Q: An aspartate sits between a tryptophan and two glycines in this target, a YlxR domain-containing protein from Nocardioidaceae, possibly just one domain of it. The binder is a nanobody.

Target sequence: MTTPVRMCAGCRGRADKPTLVRLVWDGGSAVTIDEQQLLPGRGVYVHPACVERALKTRALARGLRRQLDAAAVRNVLASLSVG

Starting nanobody: EVQLLESGGGLVQAGDSLRLSCAASGRTSSISYMGWFRQAPGKEREFVAAISSSGDRTYYADSVKGRFTISRDNAKNTVYLQMNSLKPEDTAIYYCAAFPSVSGGSSSGGLRSMYWGQGTQVTVSS

Predicted structure:
């Protein structure tokens, strides 16, 4: 059995899927941070340490084909690091 | 903050039906999805079903397709899981979950990536 591999949107390196944070777009107006990687939909993956780079380069927005609220992304990700 | 309150769990026999409810309160305007996950003893939590805030998108795990139906009542901020043709394999604690959007205007600090209810036990005896 092989662990799924995905490309990090920030550094463009390939990594095991469980080491990455997933953002998912449902085809509508919402983008969700899918912390447990359980939601259906199109996903974009990024290392937690690479999130700022991916926001600055707009890599997350391009991968999802949606504009993102960078402040909202940072606020949600900050709450993950607390817990 | 978002609070989730599940109800409707219980003990039933194989082939029976149950309906679970999850009422959301608090800052619910940022929630893009609500759904159900379940965890049987000794197993990892698994996805069961989800529904978008608009109600027009629904998703199901393969193991429950055709038997379970997710729906919502927007006026009550409540999501339902109708579980038909229950099997002993469906025995688990069922958790309601809510997922905020990060594509709209930003929320105040302290927003979490997801919120969980306390869970409701469903036991299906053969």
């Amino acid at each position: 059995m092989t662990t799924p591999v995905r490309m990090c949107a920030g550094c463009r390196g390939r990594a095991d899927k469980p080491t990455l944070v997933r953002l998912v777009w449902d085809g509508g107006s919402a983008v969700t941070i899918d912390e447990q990687q359980l939601l259906p939909g199109r996903g974009v993956y990024v290392h937690p340490a690479c999130v700022e780079r991916a926001l600055k380069t707009r890599a997350l927005a391009r991968g999802l084909r949606r504009q993102l609220d960078a402040a909202a992304v940072r606020n949600v990700l900050a709450s993950l690091s607390v817990g | 903050e978002v609070q989730l309150l599940e109800s409707g769990g219980g003990l039933v026999q194989a082939g029976d039906s149950l309906r679970l409810s999850c009422a959301a309160s608090g800052r619910t305007s940022s929630i893009s999805y609500m759904g159900w996950f379940r965890q049987a003893p000794g197993k990892e939590r698994e996805f069961v079903a989800a529904i978008s805030s608009s109600g027009d998108r629904t998703y199901y795990a393969d193991s429950v397709k055709g038997r379970f139906t997710i729906s919502r009542d927007n006026a009550k901020n409540t999501v339902y899981l109708q579980m038909n043709s229950l099997k002993p394999e469906d025995t688990a604690i069922y958790y309601c979950a809510a997922f905020p959007s990060v594509s709209g205007g930003s929320s105040s600090g302290g927003l979490r990536s997801m919120y969980w209810g306390q869970g409701t036990q469903v036991t299906v005896s053969s």

What do we know about how they meet?

A: Little so far, because the starting design has no reliable predicted placement on the target. Every structure and outcome here is computed, and none is measured. Each variant is compared with the template, meaning the best design so far. Numbering runs sequentially along each chain and follows no antibody scheme.

Q: What do G105->N, S106->D and L111->V do in the binder's CDR3?

A: The original residues have no dependable contacts, and the variant underperforms the template in silico. Its placement is also uncertain, so contacts cannot explain the loss.

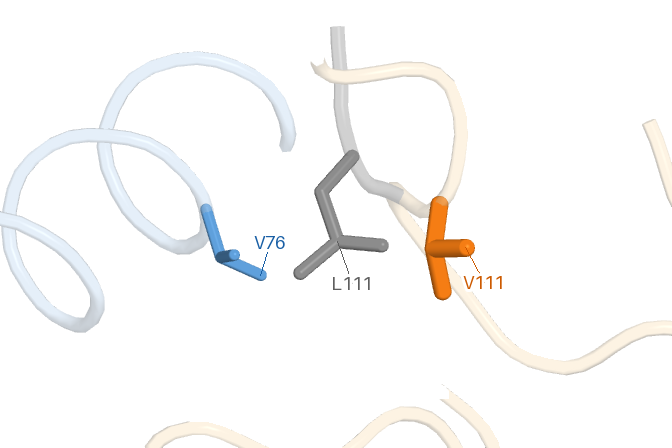
L111->V is shown with target V76, with the old side chain gray, the new one orange and target residues blue. Only one of the repeated predictions is pictured each time, with dashes for its possible hydrogen bonds; the text follows the consensus of the predictions, so the two can differ.

Q: How about S32->L in CDR1?

A: The serine has no known partner. In silico, leucine underperforms it. A small hydroxyl group gives way to a branched hydrocarbon, but no clear binding mode emerges.

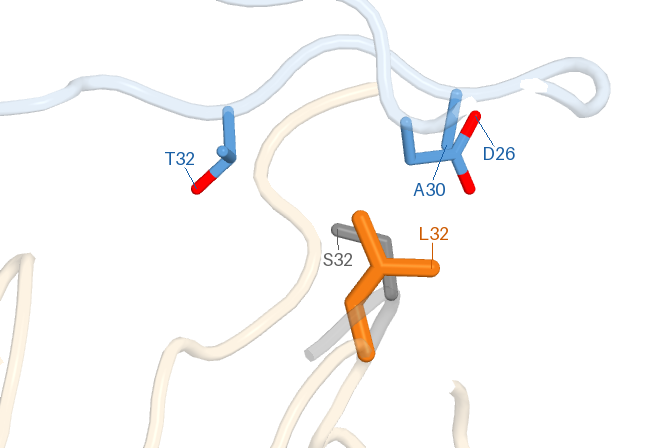
S32->L is shown with target D26, A30 and T32.

Q: And F99->W, G105->A and S113->D, all in CDR3?

A: None of the three starts with assignable contacts, and the combination underperforms in silico. Without a settled pose, the effects of a larger ring, an added methyl and a negative charge cannot be told apart.

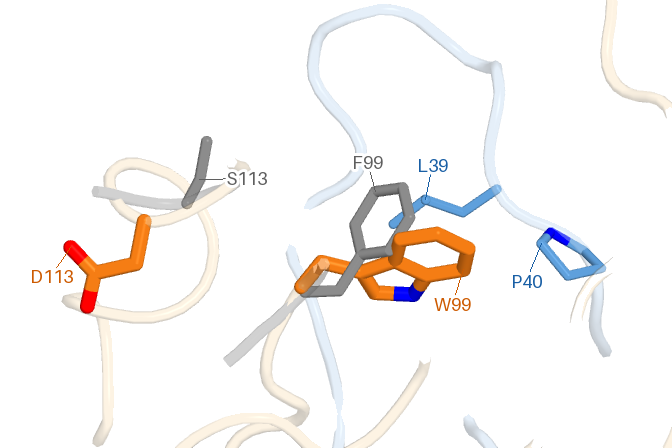
F99->W and S113->D appear with target L39 and P40, the old binder overlaid on the new pose.

Q: What happens with S32->W?

A: The same CDR1 serine becomes the largest aromatic residue, and the variant underperforms in silico. The pose stays unresolved. Taken with leucine, this suggests that hydrophobic bulk may not suit position 32.

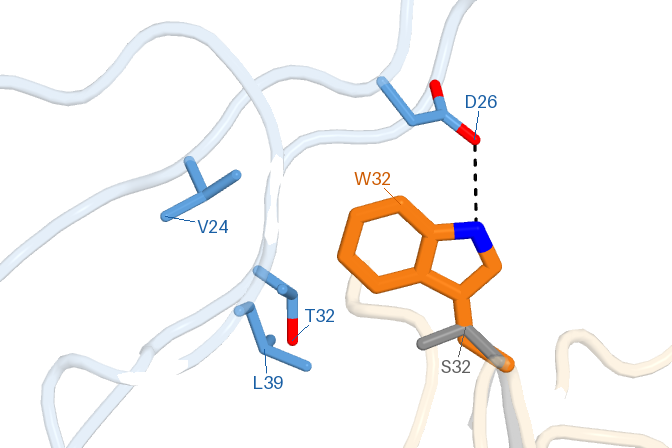
S32->W appears with target V24, D26, T32 and L39, the old binder overlaid on the new pose.

Q: Does R112->K in CDR3 change anything?

A: The arginine has no established contact, and lysine performs about the same in silico. The positive charge is preserved, the placement remains doubtful, and the template is kept.

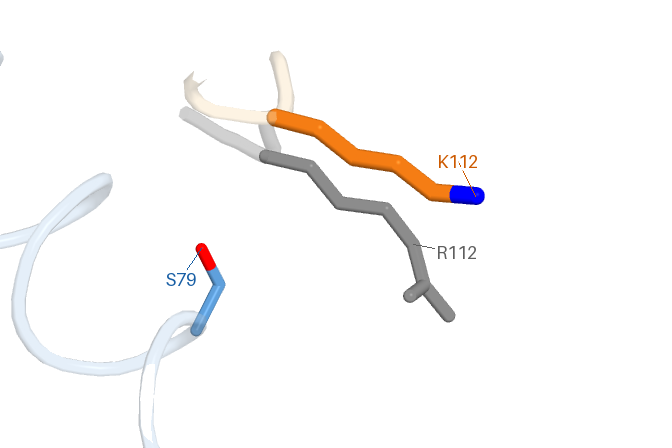
R112->K is shown with target S79.

Q: What about F99->H?

A: This CDR3 phenylalanine has no identifiable partner in the template. The histidine variant underperforms in silico. Its ring is smaller and more polar, but there is no trustworthy interface to show why that matters.

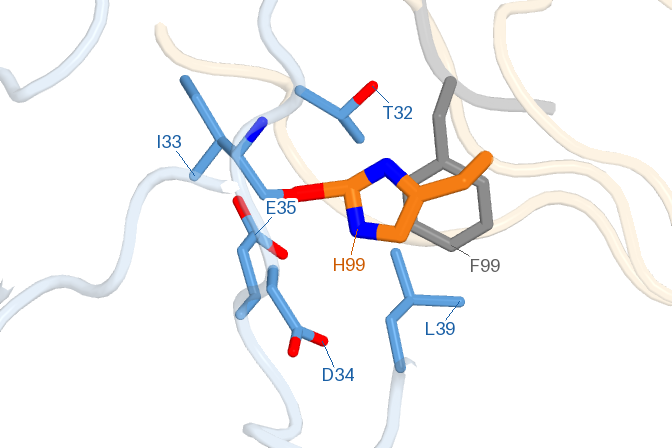
F99->H is shown with target T32, I33, E35 and L39.

Q: How does L111->F fare alongside M114->Y?

A: Two nonpolar CDR3 residues of unknown contacts become aromatic, and the pair underperforms in silico. The added rings bring no definite pose, and neither can be blamed alone.

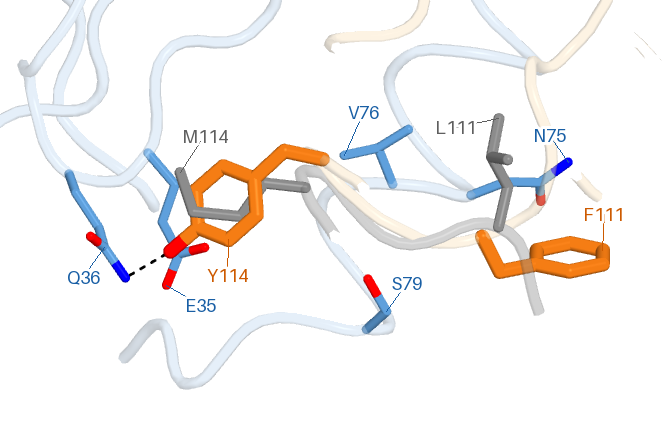
L111->F and M114->Y are shown with target E35, Q36, N75, V76 and S79.

Q: And V102->R with L111->I?

A: Neither CDR3 residue can be placed against the target beforehand. In silico, the template outperforms this variant. Replacing valine with a long, charged side chain is the more drastic substitution, but the uncertain model cannot identify the cause.

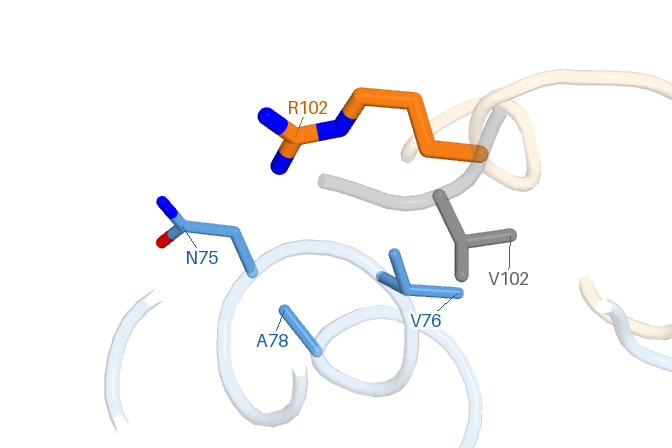
V102->R appears with target N75, V76 and A78, the old binder overlaid on the new pose.

Q: What if CDR3 takes F99->I, L111->I and S113->T?

A: Three residues without defined partners become beta-branched, and the result underperforms in silico. Such branching restricts the backbone, though no credible pose links that to the outcome.

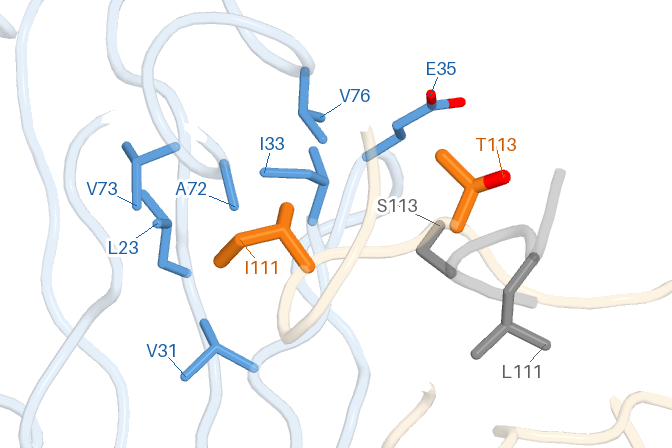
L111->I and S113->T appear with target V31, I33, E35 and V76, the old binder overlaid on the new pose.

Q: What comes of S101->N and V102->I?

A: These CDR3 neighbours, whose contacts are undetermined, each grow a little while keeping their character. The variant underperforms in silico, and its unsettled placement offers no explanation.

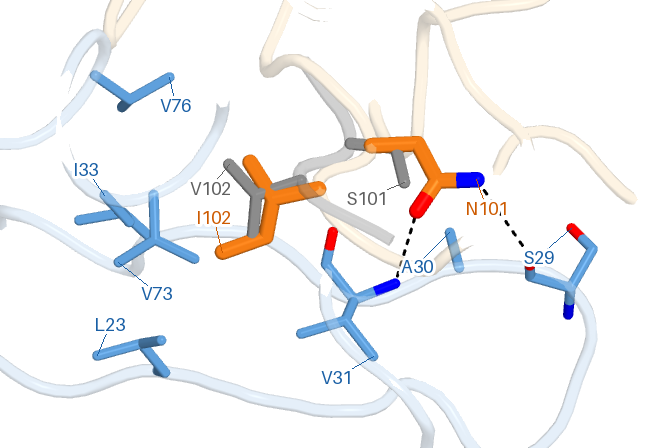
V102->I and S101->N are shown with target A30, V31, I33 and V73.

Q: How about G104->T with L111->F?

A: Neither CDR3 position has a firm contact to begin with. The variant roughly matches the template in silico, still lacks a clear pose and is not carried forward.

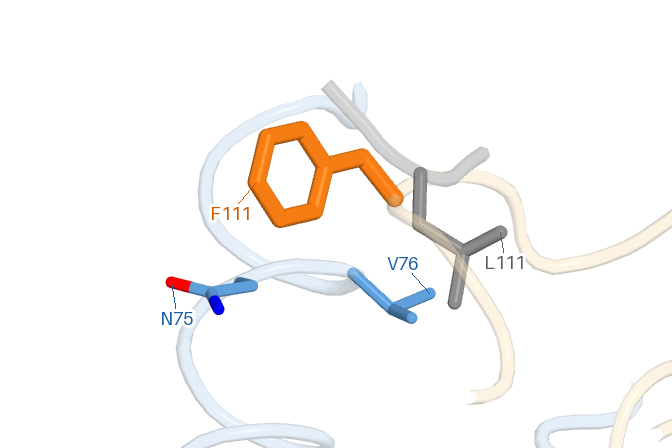
L111->F is shown with target N75 and V76.

Q: And S103->T with L111->N?

A: Again, the old CDR3 residues have no assignable partners. This variant outperforms the starting design in silico and becomes the template.

The binder now has a well-defined predicted pose. Its T103 rests against target A30 and V31. Its N111 lies against N75 and S79 on a target helix, with a hydrogen bond from its own backbone to S79. Threonine's extra methyl plausibly suits the small nonpolar patch, while an amide may suit those polar helix residues better than leucine does. The substitutions arrive together, so neither gets sole credit.

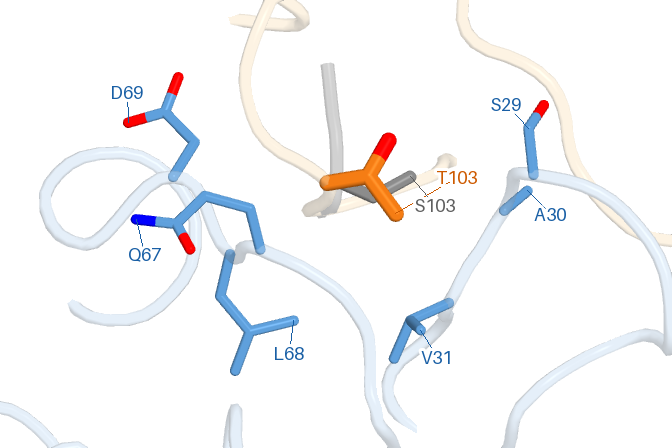
S103->T is shown with target A30, V31, Q67, L68 and D69.

Q: What do T103->S and S113->P do to that template?

A: In CDR3, T103 touches target A30 and V31, while S113 sits against target I33 and hydrogen-bonds to E35. The variant underperforms by a wide margin in silico, and the pose becomes unreliable again. Proline removes the hydroxyl and constrains the backbone, which could disrupt the contact with E35. Losing the methyl at 103 may also contribute.

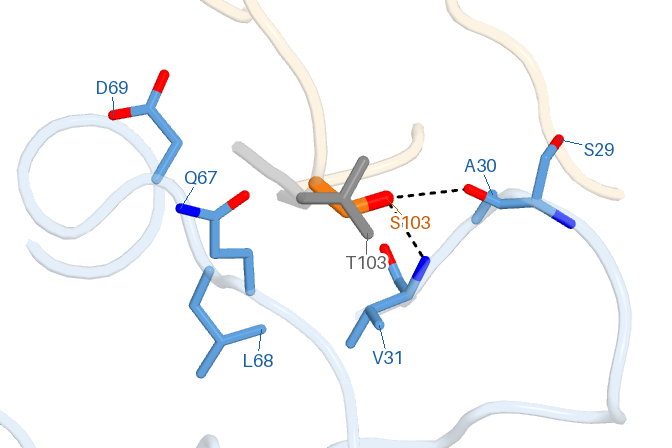
T103->S is shown with target A30, V31, Q67, L68 and D69.

Q: What about S32->F in CDR1, with S106->N and N111->R in CDR3?

A: Binder S32 hydrogen-bonds to target D26, the aspartate you mention. S106 only grazes target D69, and N111 meets target N75 and S79. In silico, this combination underperforms badly, leaving no dependable placement.

Phenylalanine cannot supply serine's side-chain hydrogen bond, and the loss fits the earlier results with leucine and tryptophan at 32. Arginine might also be too long for the helix contact, so the cause is not isolated.

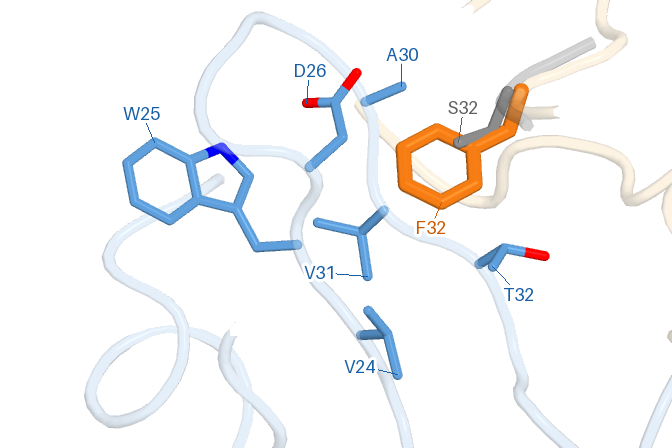
S32->F is shown with target V24, W25, D26 and T32.

Q: How does S52->N in CDR2 fare on its own?

A: The serine lies against target D26. Asparagine outperforms it in silico and joins the template.

N52 keeps that contact and adds a hydrogen bond to the backbone of D26, probably because its longer side chain reaches what serine cannot. Elsewhere, binder S101 loses a hydrogen bond to the backbone of target V31, apparently an acceptable trade. With only one substitution, the gain can be assigned to it.

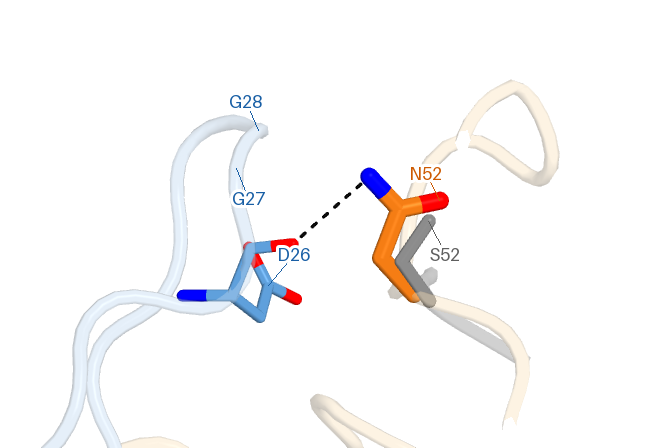
S52->N is shown with target D26, G27 and G28.

Q: And Y33->L in CDR1, with N111->L in CDR3?

A: Y33 lies across target D26, L39 and P40 and hydrogen-bonds to the backbone of P40. N111 still meets target N75 and S79. The two leucines underperform in silico.

L33 retains D26 and L39 but loses P40, and L111 merely brushes S79. Binder S53 also loses both its hydrogen bonds to target D26, although binder Y59 gains one to that residue's backbone. Two separate parts of the interface thin out, and either could account for the decline.

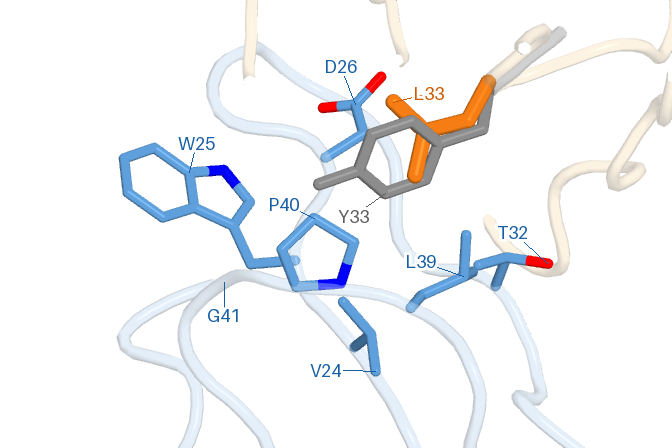
Y33->L is shown with target V24, D26, L39 and P40.

Q: What happens with Y33->F, plus G104->A and S106->N in CDR3?

A: Y33 has the contacts just described, while G104 and S106 each skim target D69. This variant outperforms the template in silico, and all three substitutions are carried forward.

F33 gives up the hydrogen bond but keeps target D26, L39 and P40 and adds V24, suggesting that the ring matters more than the hydroxyl. A104 settles against target Q67 and L68 and forms a backbone-to-backbone hydrogen bond with Q67. Alanine is less flexible than glycine and may steady the loop there. N106 makes only glancing contact with target S29 and A30.

Nearby, binder S107 now touches and hydrogen-bonds to target D69, and binder T103 exchanges its packing for a hydrogen bond to the backbone of target V31. The gain cannot be divided among the three substitutions.

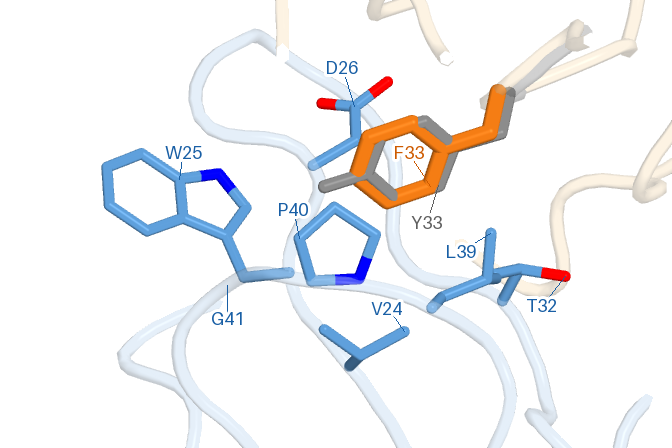
Y33->F is shown with target V24, D26, L39 and P40.

Q: What about S108->N and M114->A in CDR3?

A: S108 has no persistent target contact, and M114 only just reaches target Q36. In silico the pair outperforms the template, so both are kept.

Neither new residue holds a contact with the target, though binder S32 gains packing against target D26. The contacts do not really explain the improvement. An indirect effect on loop shape is possible.

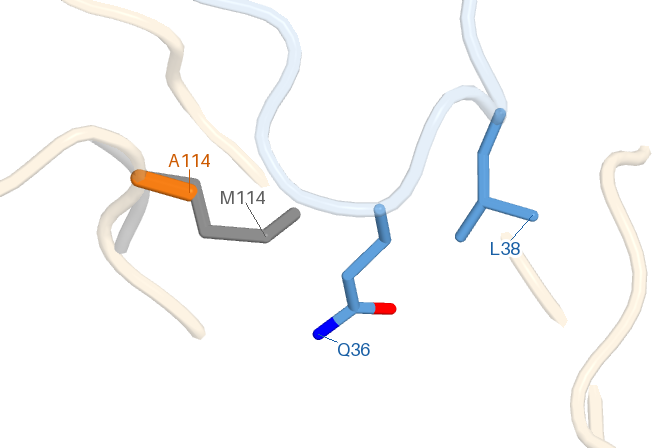
M114->A is shown with target Q36 and L38.

Q: And F33->L in CDR1, S53->R in CDR2 and S101->K in CDR3?

A: F33 covers target V24, D26, L39 and P40. S53 hydrogen-bonds to D26 through both backbone and side chain, and S101 lightly touches target A30 and V31. The variant heavily underperforms in silico, and the template stands.

L33 loses V24 and P40, R53 has no lasting partner, and K101 leans on A30. Binder S32 loses its packing against target D26 and T32, as does binder A50 against P40. Some contacts appear: binder Y59 hydrogen-bonds to the D26 backbone, and binder V102 and T103 meet target T32 and A30, respectively.

The likely cost is the disruption around D26 and P40. Both variants with leucine at 33 lose that position's contact with P40 and the hydrogen bonds from position 53, but both carry other substitutions too.

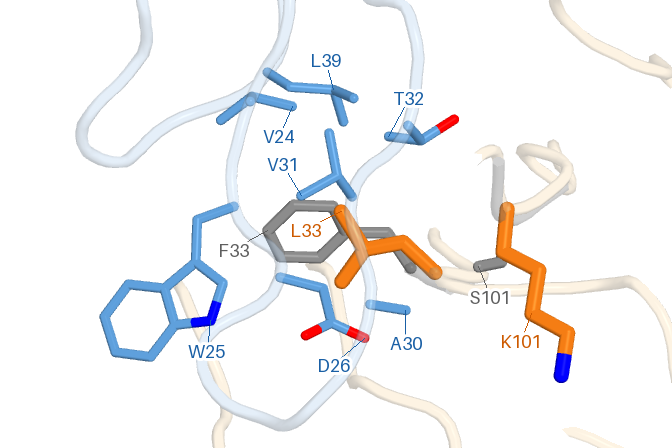
F33->L and S101->K are shown with target V24, D26, A30, V31 and L39.

Q: Which design is best overall?

A: The template carrying Y33->F, S52->N, S103->T, G104->A, S106->N, S108->N, L111->N and M114->A. It far outperforms the starting nanobody in silico, and its interface is predicted with confidence.

Final sequence: EVQLLESGGGLVQAGDSLRLSCAASGRTSSISFMGWFRQAPGKEREFVAAINSSGDRTYYADSVKGRFTISRDNAKNTVYLQMNSLKPEDTAIYYCAAFPSVTAGNSNGGNRSAYWGQGTQVTVSS

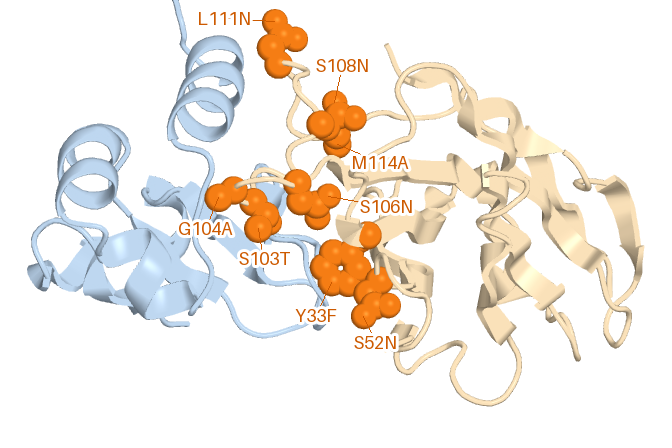
The whole final complex shows the target in pale blue and the binder in pale orange, with side chains that differ from the start as orange spheres.

Q: What does this target want from a binder?

A: Around target D26, the predictions favor compact hydrogen-bonding residues: binder S32 and S53 for the aspartate's side chain, and N52 for its backbone. The nonpolar stretch from target L38 to P40 favors aromatic rings. Binder F33 spans L39 and P40 and reaches V24, F37 meets L38, F99 meets L39 and T32, and F47 and Y59 join the small A50 around P40.

In CDR3, the favored arrangement tucks a nonpolar V102 among target V31, I33, A72 and V73, with backbone hydrogen bonds from P100, V102 and a small A104. Modest polar residues complete it: binder T103 at the backbone of target V31, S107 at D69, N111 at N75 and S79, and S113 at E35.

The clearest thing to avoid is hydrophobic bulk at 32. The predictions also lean against leucine at 33, arginine at 53 or 102, proline at 113, and leucine or arginine in place of N111, though that evidence comes only from combined substitutions.